Binder design against a DUF7662 domain-containing protein

The target is a DUF7662 domain-containing protein from Chloroflexota.

Target sequence: MLMAKYRPLAKFLEDSARTEGTVILSFAQIEDVTGTALPASARAYRSWWGNDSYHVQAVAWRAAGWRVFKVDMGRQVVTFIRAS

Starting minibinder sequence: MTKREKLEKLLRTLLEDAKEAGLDISAEPNDSDDTLFSKVKEVLREYYGDNTGYLKNIFIEIGLIDQ

Computed backbone of the complex, before any changes:
């Protein structure tokens, strides 16, 4: 199932919530956490990182209580913040 | 890149994502723009639901339409 691919990221973020309000991860770190490569769109388009409910990746981090605050496509770094 | 080239790259990237996700849809090297667009419409229905907002956001991002 597509959502299962991102469950490890959701767990990482859930665990981080005990001590962090902001989490910064590189694309490579996200791939290490998930154990699989990010899809081509994640590297090509900032819109892939949107918090929309129809993105399985966004469903995962939103269910963990987080949202993407910003993404730097050139540096390949994502900033997650606690959803209020 | 021209707008035409940006559109083709986008359509092929979306189809690559769908293939990696296990959908039985893929781009062929010689697919016309019309064929690519038709395939992407099917991917949007099956993989993203009929979510034109995502596609619109990408179009704005790469400069195919004004925001």
């Amino acid at each position: 199932m597509l959502m299962a691919k991102y469950r490890p990221l959701a767990k990482f973020l859930e665990d981080s919530a005990r001590t962090e309000g902001t989490v910064i991860l590189s694309f490579a770190q996200i791939e290490d956490v998930t154990g699989t490569a990010l899809p081509a769109s994640a590297r090509a388009y900032r819109s892939w990182w949107g918090n929309d409910s129809y993105h399985v990746q966004a469903v995962a981090w939103r269910a963990a209580g987080w949202r993407v605050f910003k993404v730097d496509m050139g540096r390949q770094v994502v900033t997650f913040i606690r959803a209020s | 890149m021209t707008k035409r080239e940006k559109l083709e790259k986008l359509l092929r990237t979306l189809l690559e994502d769908a293939k990696e996700a296990g959908l039985d849809i893929s781009a062929e090297p010689n697919d016309s723009d019309d064929t690519l667009f038709s395939k992407v419409k099917e991917v949007l229905r099956e993989y993203y639901g009929d979510n034109t907002g995502y596609l619109k956001n990408i179009f704005i991002e790469i400069g195919l339409i004004d925001q």

All structures and effects described here are computed predictions for the binding interface, not measurements.

Problem 1. The starting design is the first parent, and this variant adds E20I and E61L. Binder E20, in helix 1, grazes target P39 and A40. Binder E61, in helix 3, lies against target Y45 and R46 and hydrogen-bonds to the backbone of R46 and S47 and to the S47 side chain. What do two hydrophobic replacements do? Solution. The variant underperforms badly in silico, and no reliable complex is predicted. Leucine cannot accept the hydrogen bonds that glutamate does, a plausible cause, but E20I may also contribute.

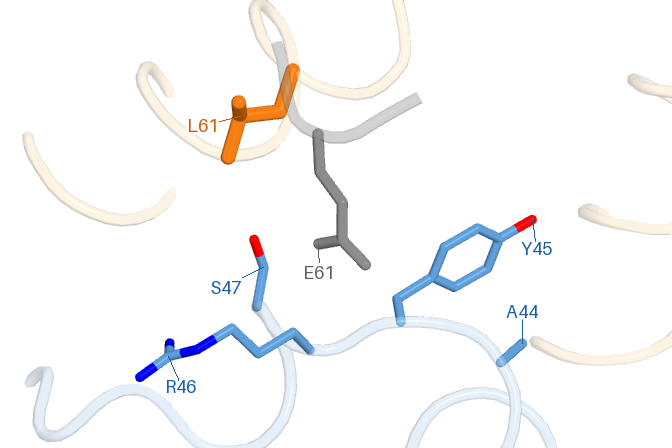
E61L beside target A44, Y45, R46 and S47, with the variant laid onto the parent's pose, the old side chain gray, the new one orange and target residues blue. Each close-up shows one of several predicted models, with close polar atoms joined by dashes; a bond that most other predictions lack is treated as absent in the text.

Problem 2. Binder Y54, in helix 3, rests against target S47, W48, Y54 and H55. How does Y54S fare? Solution. The modelled interaction gets much weaker, and the binder has no dependable placement. Serine keeps a hydroxyl but gives up the ring, which suggests that this largely aromatic patch needs a broad side chain to cover it.

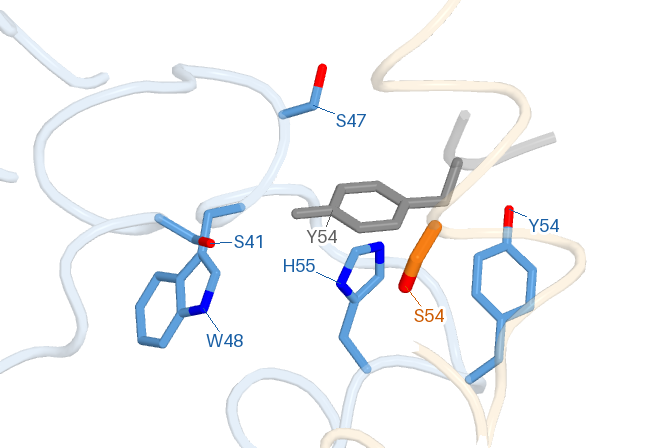
Y54S with target S47, W48, Y54 and H55.

Problem 3. Binder L10, in helix 1, contacts the target's loop residue Y45 and forms a backbone hydrogen bond with it. Binder N51, in a loop, only brushes target Y54. What follows from L10I with N51F? Solution. The pair is expected to hurt severely, leaving the binding mode uncertain. Isoleucine branches closer to the backbone than leucine and may fit Y45 poorly, while phenylalanine may crowd the loop. The two effects cannot be separated.

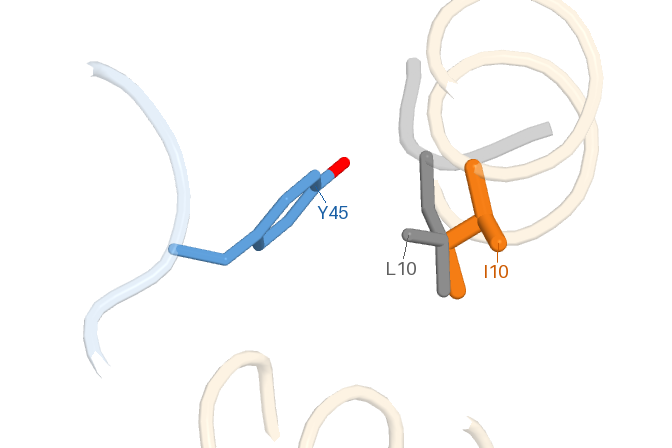
L10I next to target Y45.

Problem 4. Binder A21, in helix 1, lightly touches target L2, and binder G53, in helix 3, lightly touches target Y54. What is the effect of A21S with G53K? Solution. This variant far outperforms the parent in silico and becomes the new parent. Binder S21 has no consistent target contact, while K53 lies against target D52, a suitable partner for a positive charge. Elsewhere, binder Y48 gains contact and a hydrogen bond with target W48, and binder N57 gains a backbone hydrogen bond with target S47. Binder L10 loses its hydrogen bond, and the two Y54 residues part. The interface seems to resettle, but this variant alone cannot credit either mutation.

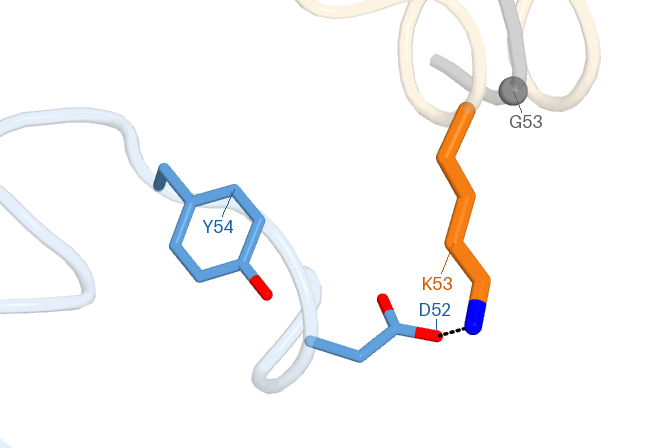
G53K with target D52 and Y54.

Problem 5. In helix 1, binder L14 makes only marginal contact with target S41, and binder E20 now has no steady partner. How does the design respond to L14F and E20K? Solution. It is expected to be a far weaker binder, with no trustworthy docked structure. The sparse contacts do not explain this. A bulkier ring could disturb the binder's own packing, or the charge reversal could be unfavorable.

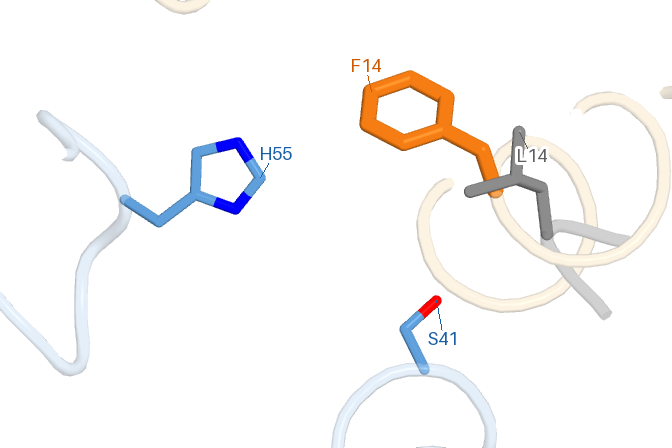
L14F with target S41 and H55.

Problem 6. Binder L10 sits against target Y45, and T13, a turn further along helix 1, touches target A40, S41 and Y45. What happens with L10Q and T13Q? Solution. Together they are predicted to impair binding greatly, and the complex cannot be modelled with confidence. Glutamine is long and polar, so it probably suits this snug contact less well than leucine or compact threonine, though either mutation could be responsible.

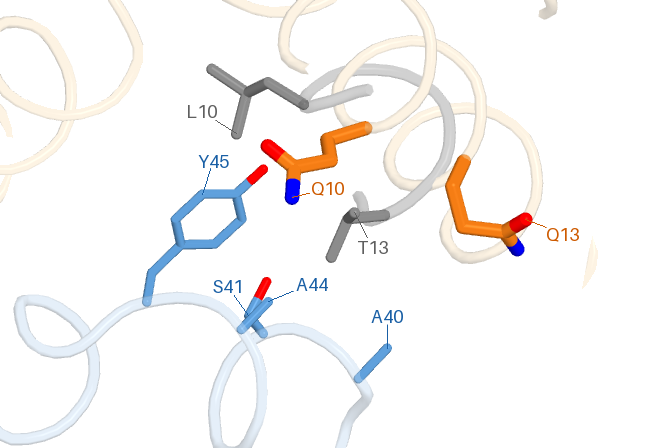
L10Q and T13Q with target A40, S41, A44 and Y45, the variant laid onto the parent's pose.

Problem 7. In the current parent, binder Y54 covers target S47, W48 and H55. What does Y54D do? Solution. The modelled interaction becomes far weaker, and no clear binding mode emerges. Like serine, aspartate is too small to replace the ring. It would also bring a negative charge near target D52, although lost surface is the simpler explanation for both variants.

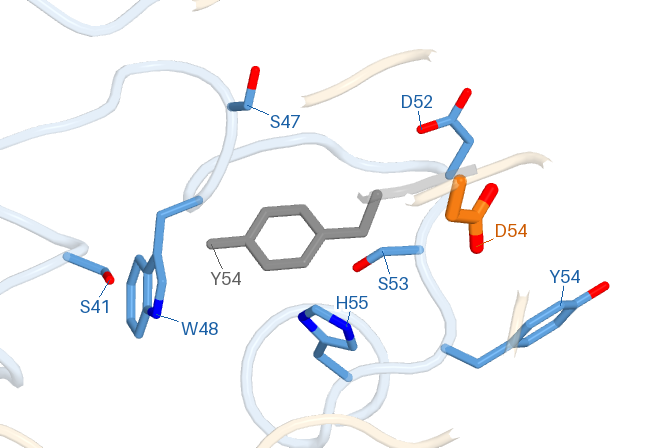
Y54D with target S47, W48, D52, Y54 and H55, the variant laid onto the parent's pose.

Problem 8. Binder Y48, in helix 2, hydrogen-bonds to target W48 and leans on W48 and H55. Binder Y54 contacts the same pair and target S47. How do Y48N and Y54N perform together? Solution. They underperform by a wide margin in silico, with no convincing placement of the binder. Asparagine can form hydrogen bonds but lacks tyrosine's reach and flat face. Given the earlier variants at position 54, Y54N might suffice to cause the loss, so little is learned about Y48.

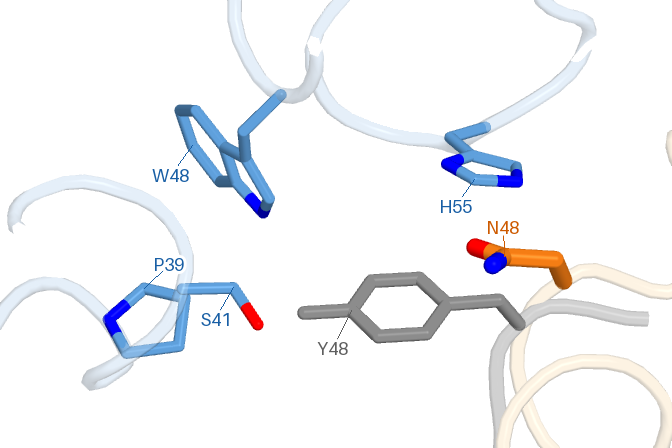
Y48N with target P39, S41, W48 and H55, the variant laid onto the parent's pose.

Problem 9. Binder K9, in helix 1, just reaches target Y45. Binder E61 contacts target Y45 and R46 and hydrogen-bonds to R46 and S47. What is expected of K9R with E61Y? Solution. The variant is expected to be a much weaker binder, and it docks differently. Binder R9 now meets target Y54, while Y61 hydrogen-bonds to the backbone of target N51 and lies against S53, V59 and R62. Tyrosine probably cannot stand in for a carboxylate at the original site, although the mutations are not tested separately here.

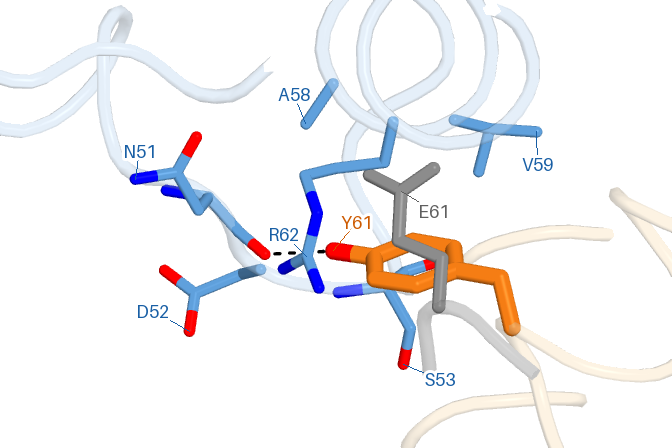
E61Y with target N51, S53, V59 and R62, the parent binder laid onto the variant's pose.

Problem 10. Binder L10 nestles against the target's Y45. What comes of L10W by itself? Solution. The mutation is expected to hurt considerably, and the binder's position becomes unreliable. Tryptophan is hydrophobic but much larger and more rigid than leucine. Together with the isoleucine and glutamine variants, this suggests that the position needs a particular shape as well as a nonpolar surface.

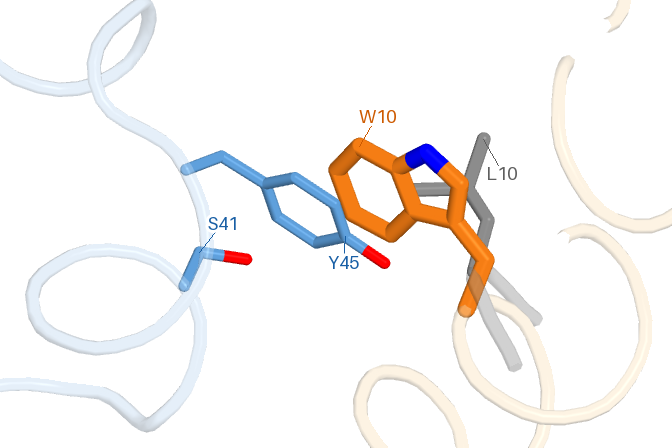
L10W with target S41 and Y45, the variant laid onto the parent's pose.

Problem 11. Binder K53 lies against D52 in a target loop. What happens when K53G restores the original glycine and S21 stays? Solution. The modelled interaction is essentially unchanged, and the parent, with K53, is retained. Binder G53 only skims target D52, so that contact seems to add little in this setting. The variant differs from the start only by A21S, which points to serine as the main source of the gain in variant 4. Its contacts do not explain why.

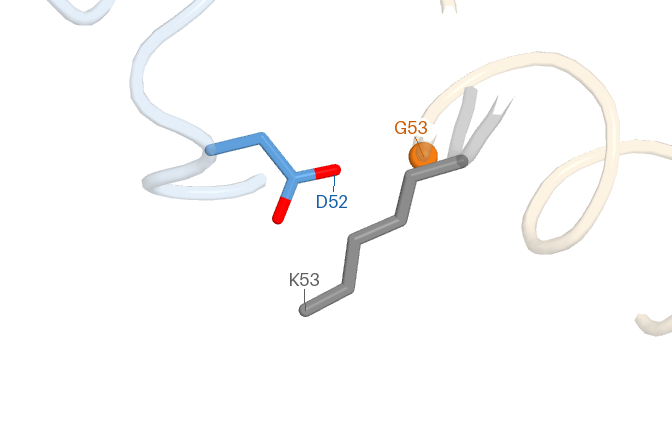
K53G beside target D52.

Problem 12. Binder I62, in helix 3, is another residue that presses on target Y45. How does I62R affect the design? Solution. Predicted binding is heavily impaired, and no credible complex results. Arginine replaces a compact hydrophobic group with a long, charged one. It probably fits poorly around the tyrosine ring, and it may also be repelled by nearby target R46.

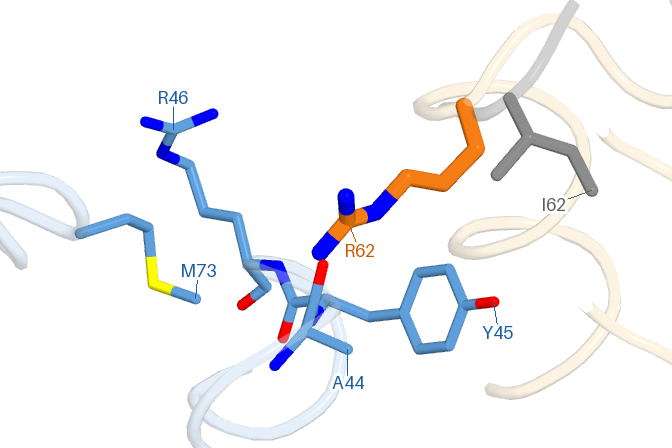
I62R with target A44, Y45, R46 and M73, the variant laid onto the parent's pose.

Problem 13. Binder L10 touches target Y45, and binder E61 makes its hydrogen bonds to target R46 and S47 while also contacting Y45. What do L10N and E61I do? Solution. The variant falls far short of the parent in silico and finds no settled pose. Asparagine puts a polar group against the ring, while isoleucine removes the acceptors facing the target's backbone NH groups. Either mismatch could account for the result.

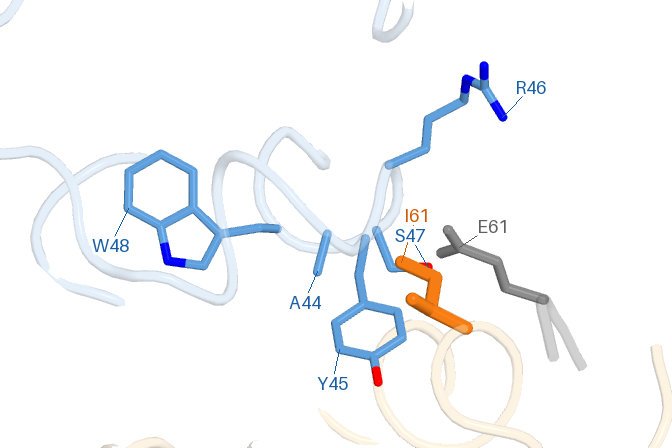
E61I with target Y45, R46, S47 and W48, the variant laid onto the parent's pose.

Problem 14. Binder Y48 contacts target W48 and H55 and shares a hydrogen bond with W48. Arginine can also stack on aromatic rings, so how does Y48R fare? Solution. The modelled interaction gets much weaker. Binder R48 makes only a glancing contact with target Y54, and binder K53 loses touch with target D52. A flexible, charged chain apparently cannot replace the tyrosine ring beside this aromatic patch.

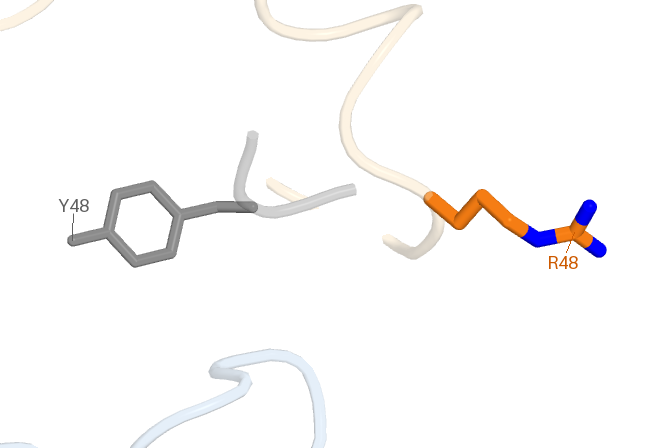
Y48R, with the parent binder laid onto the variant's pose and no target residue near enough to be drawn.

Problem 15. Binder K9 has only a faint contact with target Y45. What does K9R do when made alone? Solution. It is predicted to improve binding, and this variant becomes the parent. Binder R9 still only grazes Y45, but L10 regains its backbone hydrogen bond to that residue. Binder Y48 and K53 both move onto target Y54, giving up their links to target W48 and D52, respectively. The benefit seems indirect, perhaps from a small shift in how the binder sits. It also makes E61Y the likelier cause of the loss in variant 9.

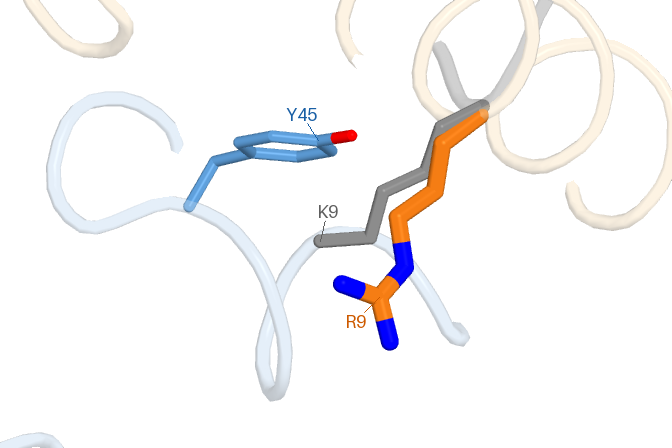
K9R beside target Y45.

Problem 16. In this parent, binder E20 brushes target P39 and A40. E20Q keeps about the same size but removes the charge. What is the outcome? Solution. The variant is expected to be a far weaker binder. Binder Q20 lightly touches target L38, P39 and A40, and binder Y48 loses its contact with target Y54. Such marginal contacts at position 20 do not explain so large a drop. The negative charge may matter indirectly, which would also fit the variants containing E20I and E20K.

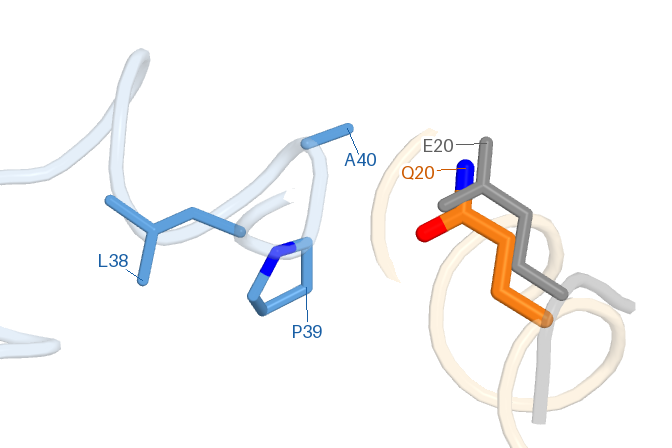
E20Q with target L38, P39 and A40.

Problem 17. Binder K53 now rests on target Y54. What does K53G do in the parent that carries R9? Solution. The variant underperforms in silico, so lysine stays. Binder G53 has no lasting contact, and target Y54 also loses its contacts with binder Y48 and Y54 and its hydrogen bond with binder N57. Binder Y48 recovers a hydrogen bond to target W48, evidently without compensating. Lysine's long chain seems to support the cluster around target Y54, a role it did not have in the parent of variant 11.

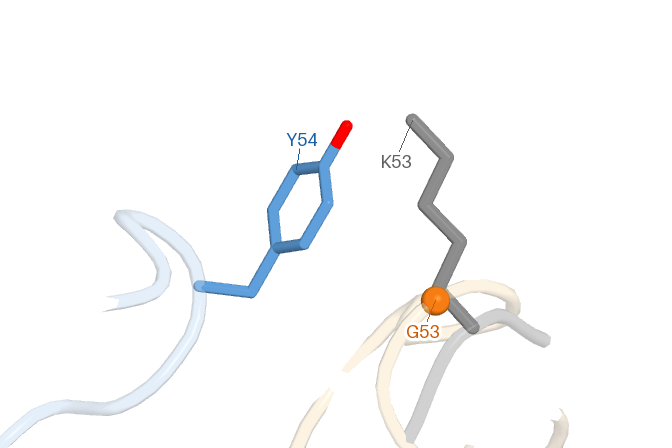
K53G beside target Y54.

Problem 18. Binder R45, in helix 2, has no regular target contact, while binder Y54 lies against target S47, W48, Y54 and H55. How do R45K and Y54S fare together? Solution. The pair is expected to hurt greatly, and the docking is left unresolved. Y54S alone had a similar effect on the starting design, so the missing ring is the likely cause. The effect of R45K remains unknown.

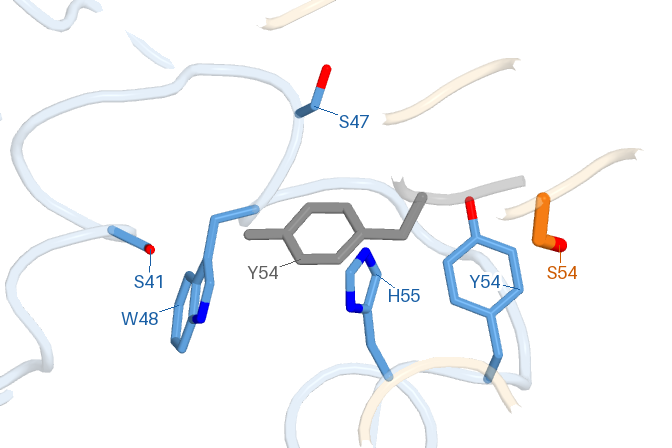
Y54S with target S47, W48, Y54 and H55, the variant laid onto the parent's pose.

Problem 19. In helix 3, binder K53 leans on target Y54, and binder N57 hydrogen-bonds to it. What results from K53G with N57V? Solution. The modelled interaction gets far weaker, with no well-defined complex. K53G alone costs less in the same parent, so N57V appears to add to the damage. Valine has no side-chain group for hydrogen bonding, and its branching is also poorly suited to a helix.

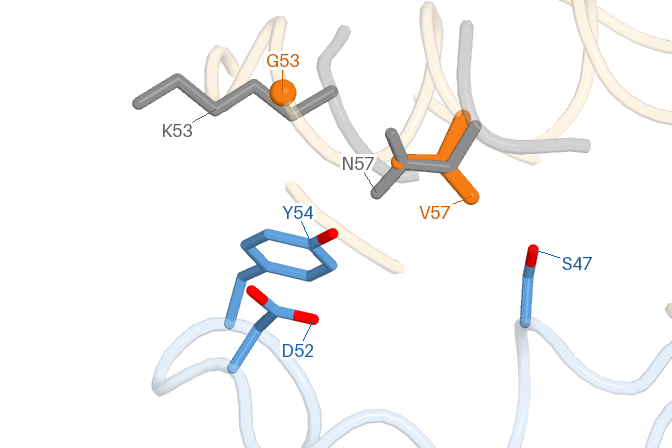
N57V and K53G with target S47, D52 and Y54, the variant laid onto the parent's pose.

The best design overall is variant 15, which carries K9R, A21S and G53K. It has a confidently predicted interface and far outperforms the starting design in silico.

Final sequence: MTKREKLERLLRTLLEDAKESGLDISAEPNDSDDTLFSKVKEVLREYYGDNTKYLKNIFIEIGLIDQ

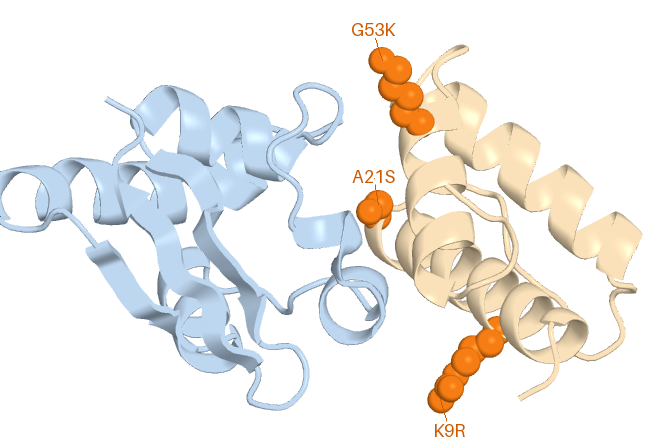
The whole final complex, with the target pale blue, the binder pale orange and the side chains that differ from the start as orange spheres.

The predictions favor a binder that surrounds target Y45 with closely fitting, mostly nonpolar side chains: L10, T13, I58 and I62. Tryptophan at 10 and arginine at 62 are strongly disfavored. Next to this group, binder E61 offers a carboxylate to the backbone of target R46 and S47 and to the S47 hydroxyl. Every variant that replaces it does far worse in silico, although each also carries another mutation. Binder E16 contacts target A40, and D17 hydrogen-bonds to A40 and S41, but neither is varied.

At the aromatic patch formed by target W48, Y54 and H55, the predictions favor tyrosine at binder positions 54 and 48, and disfavor small polar residues at 54 and arginine at 48. Target Y54 is further held by binder N51, the long chain of K53 and a hydrogen bond from N57, so glycine at 53 and valine at 57 are best avoided in this arrangement. Finally, the models prefer R9, S21 and a negatively charged E20 despite their minimal contact with the target, so a residue at the edge of this interface should not be assumed free to change.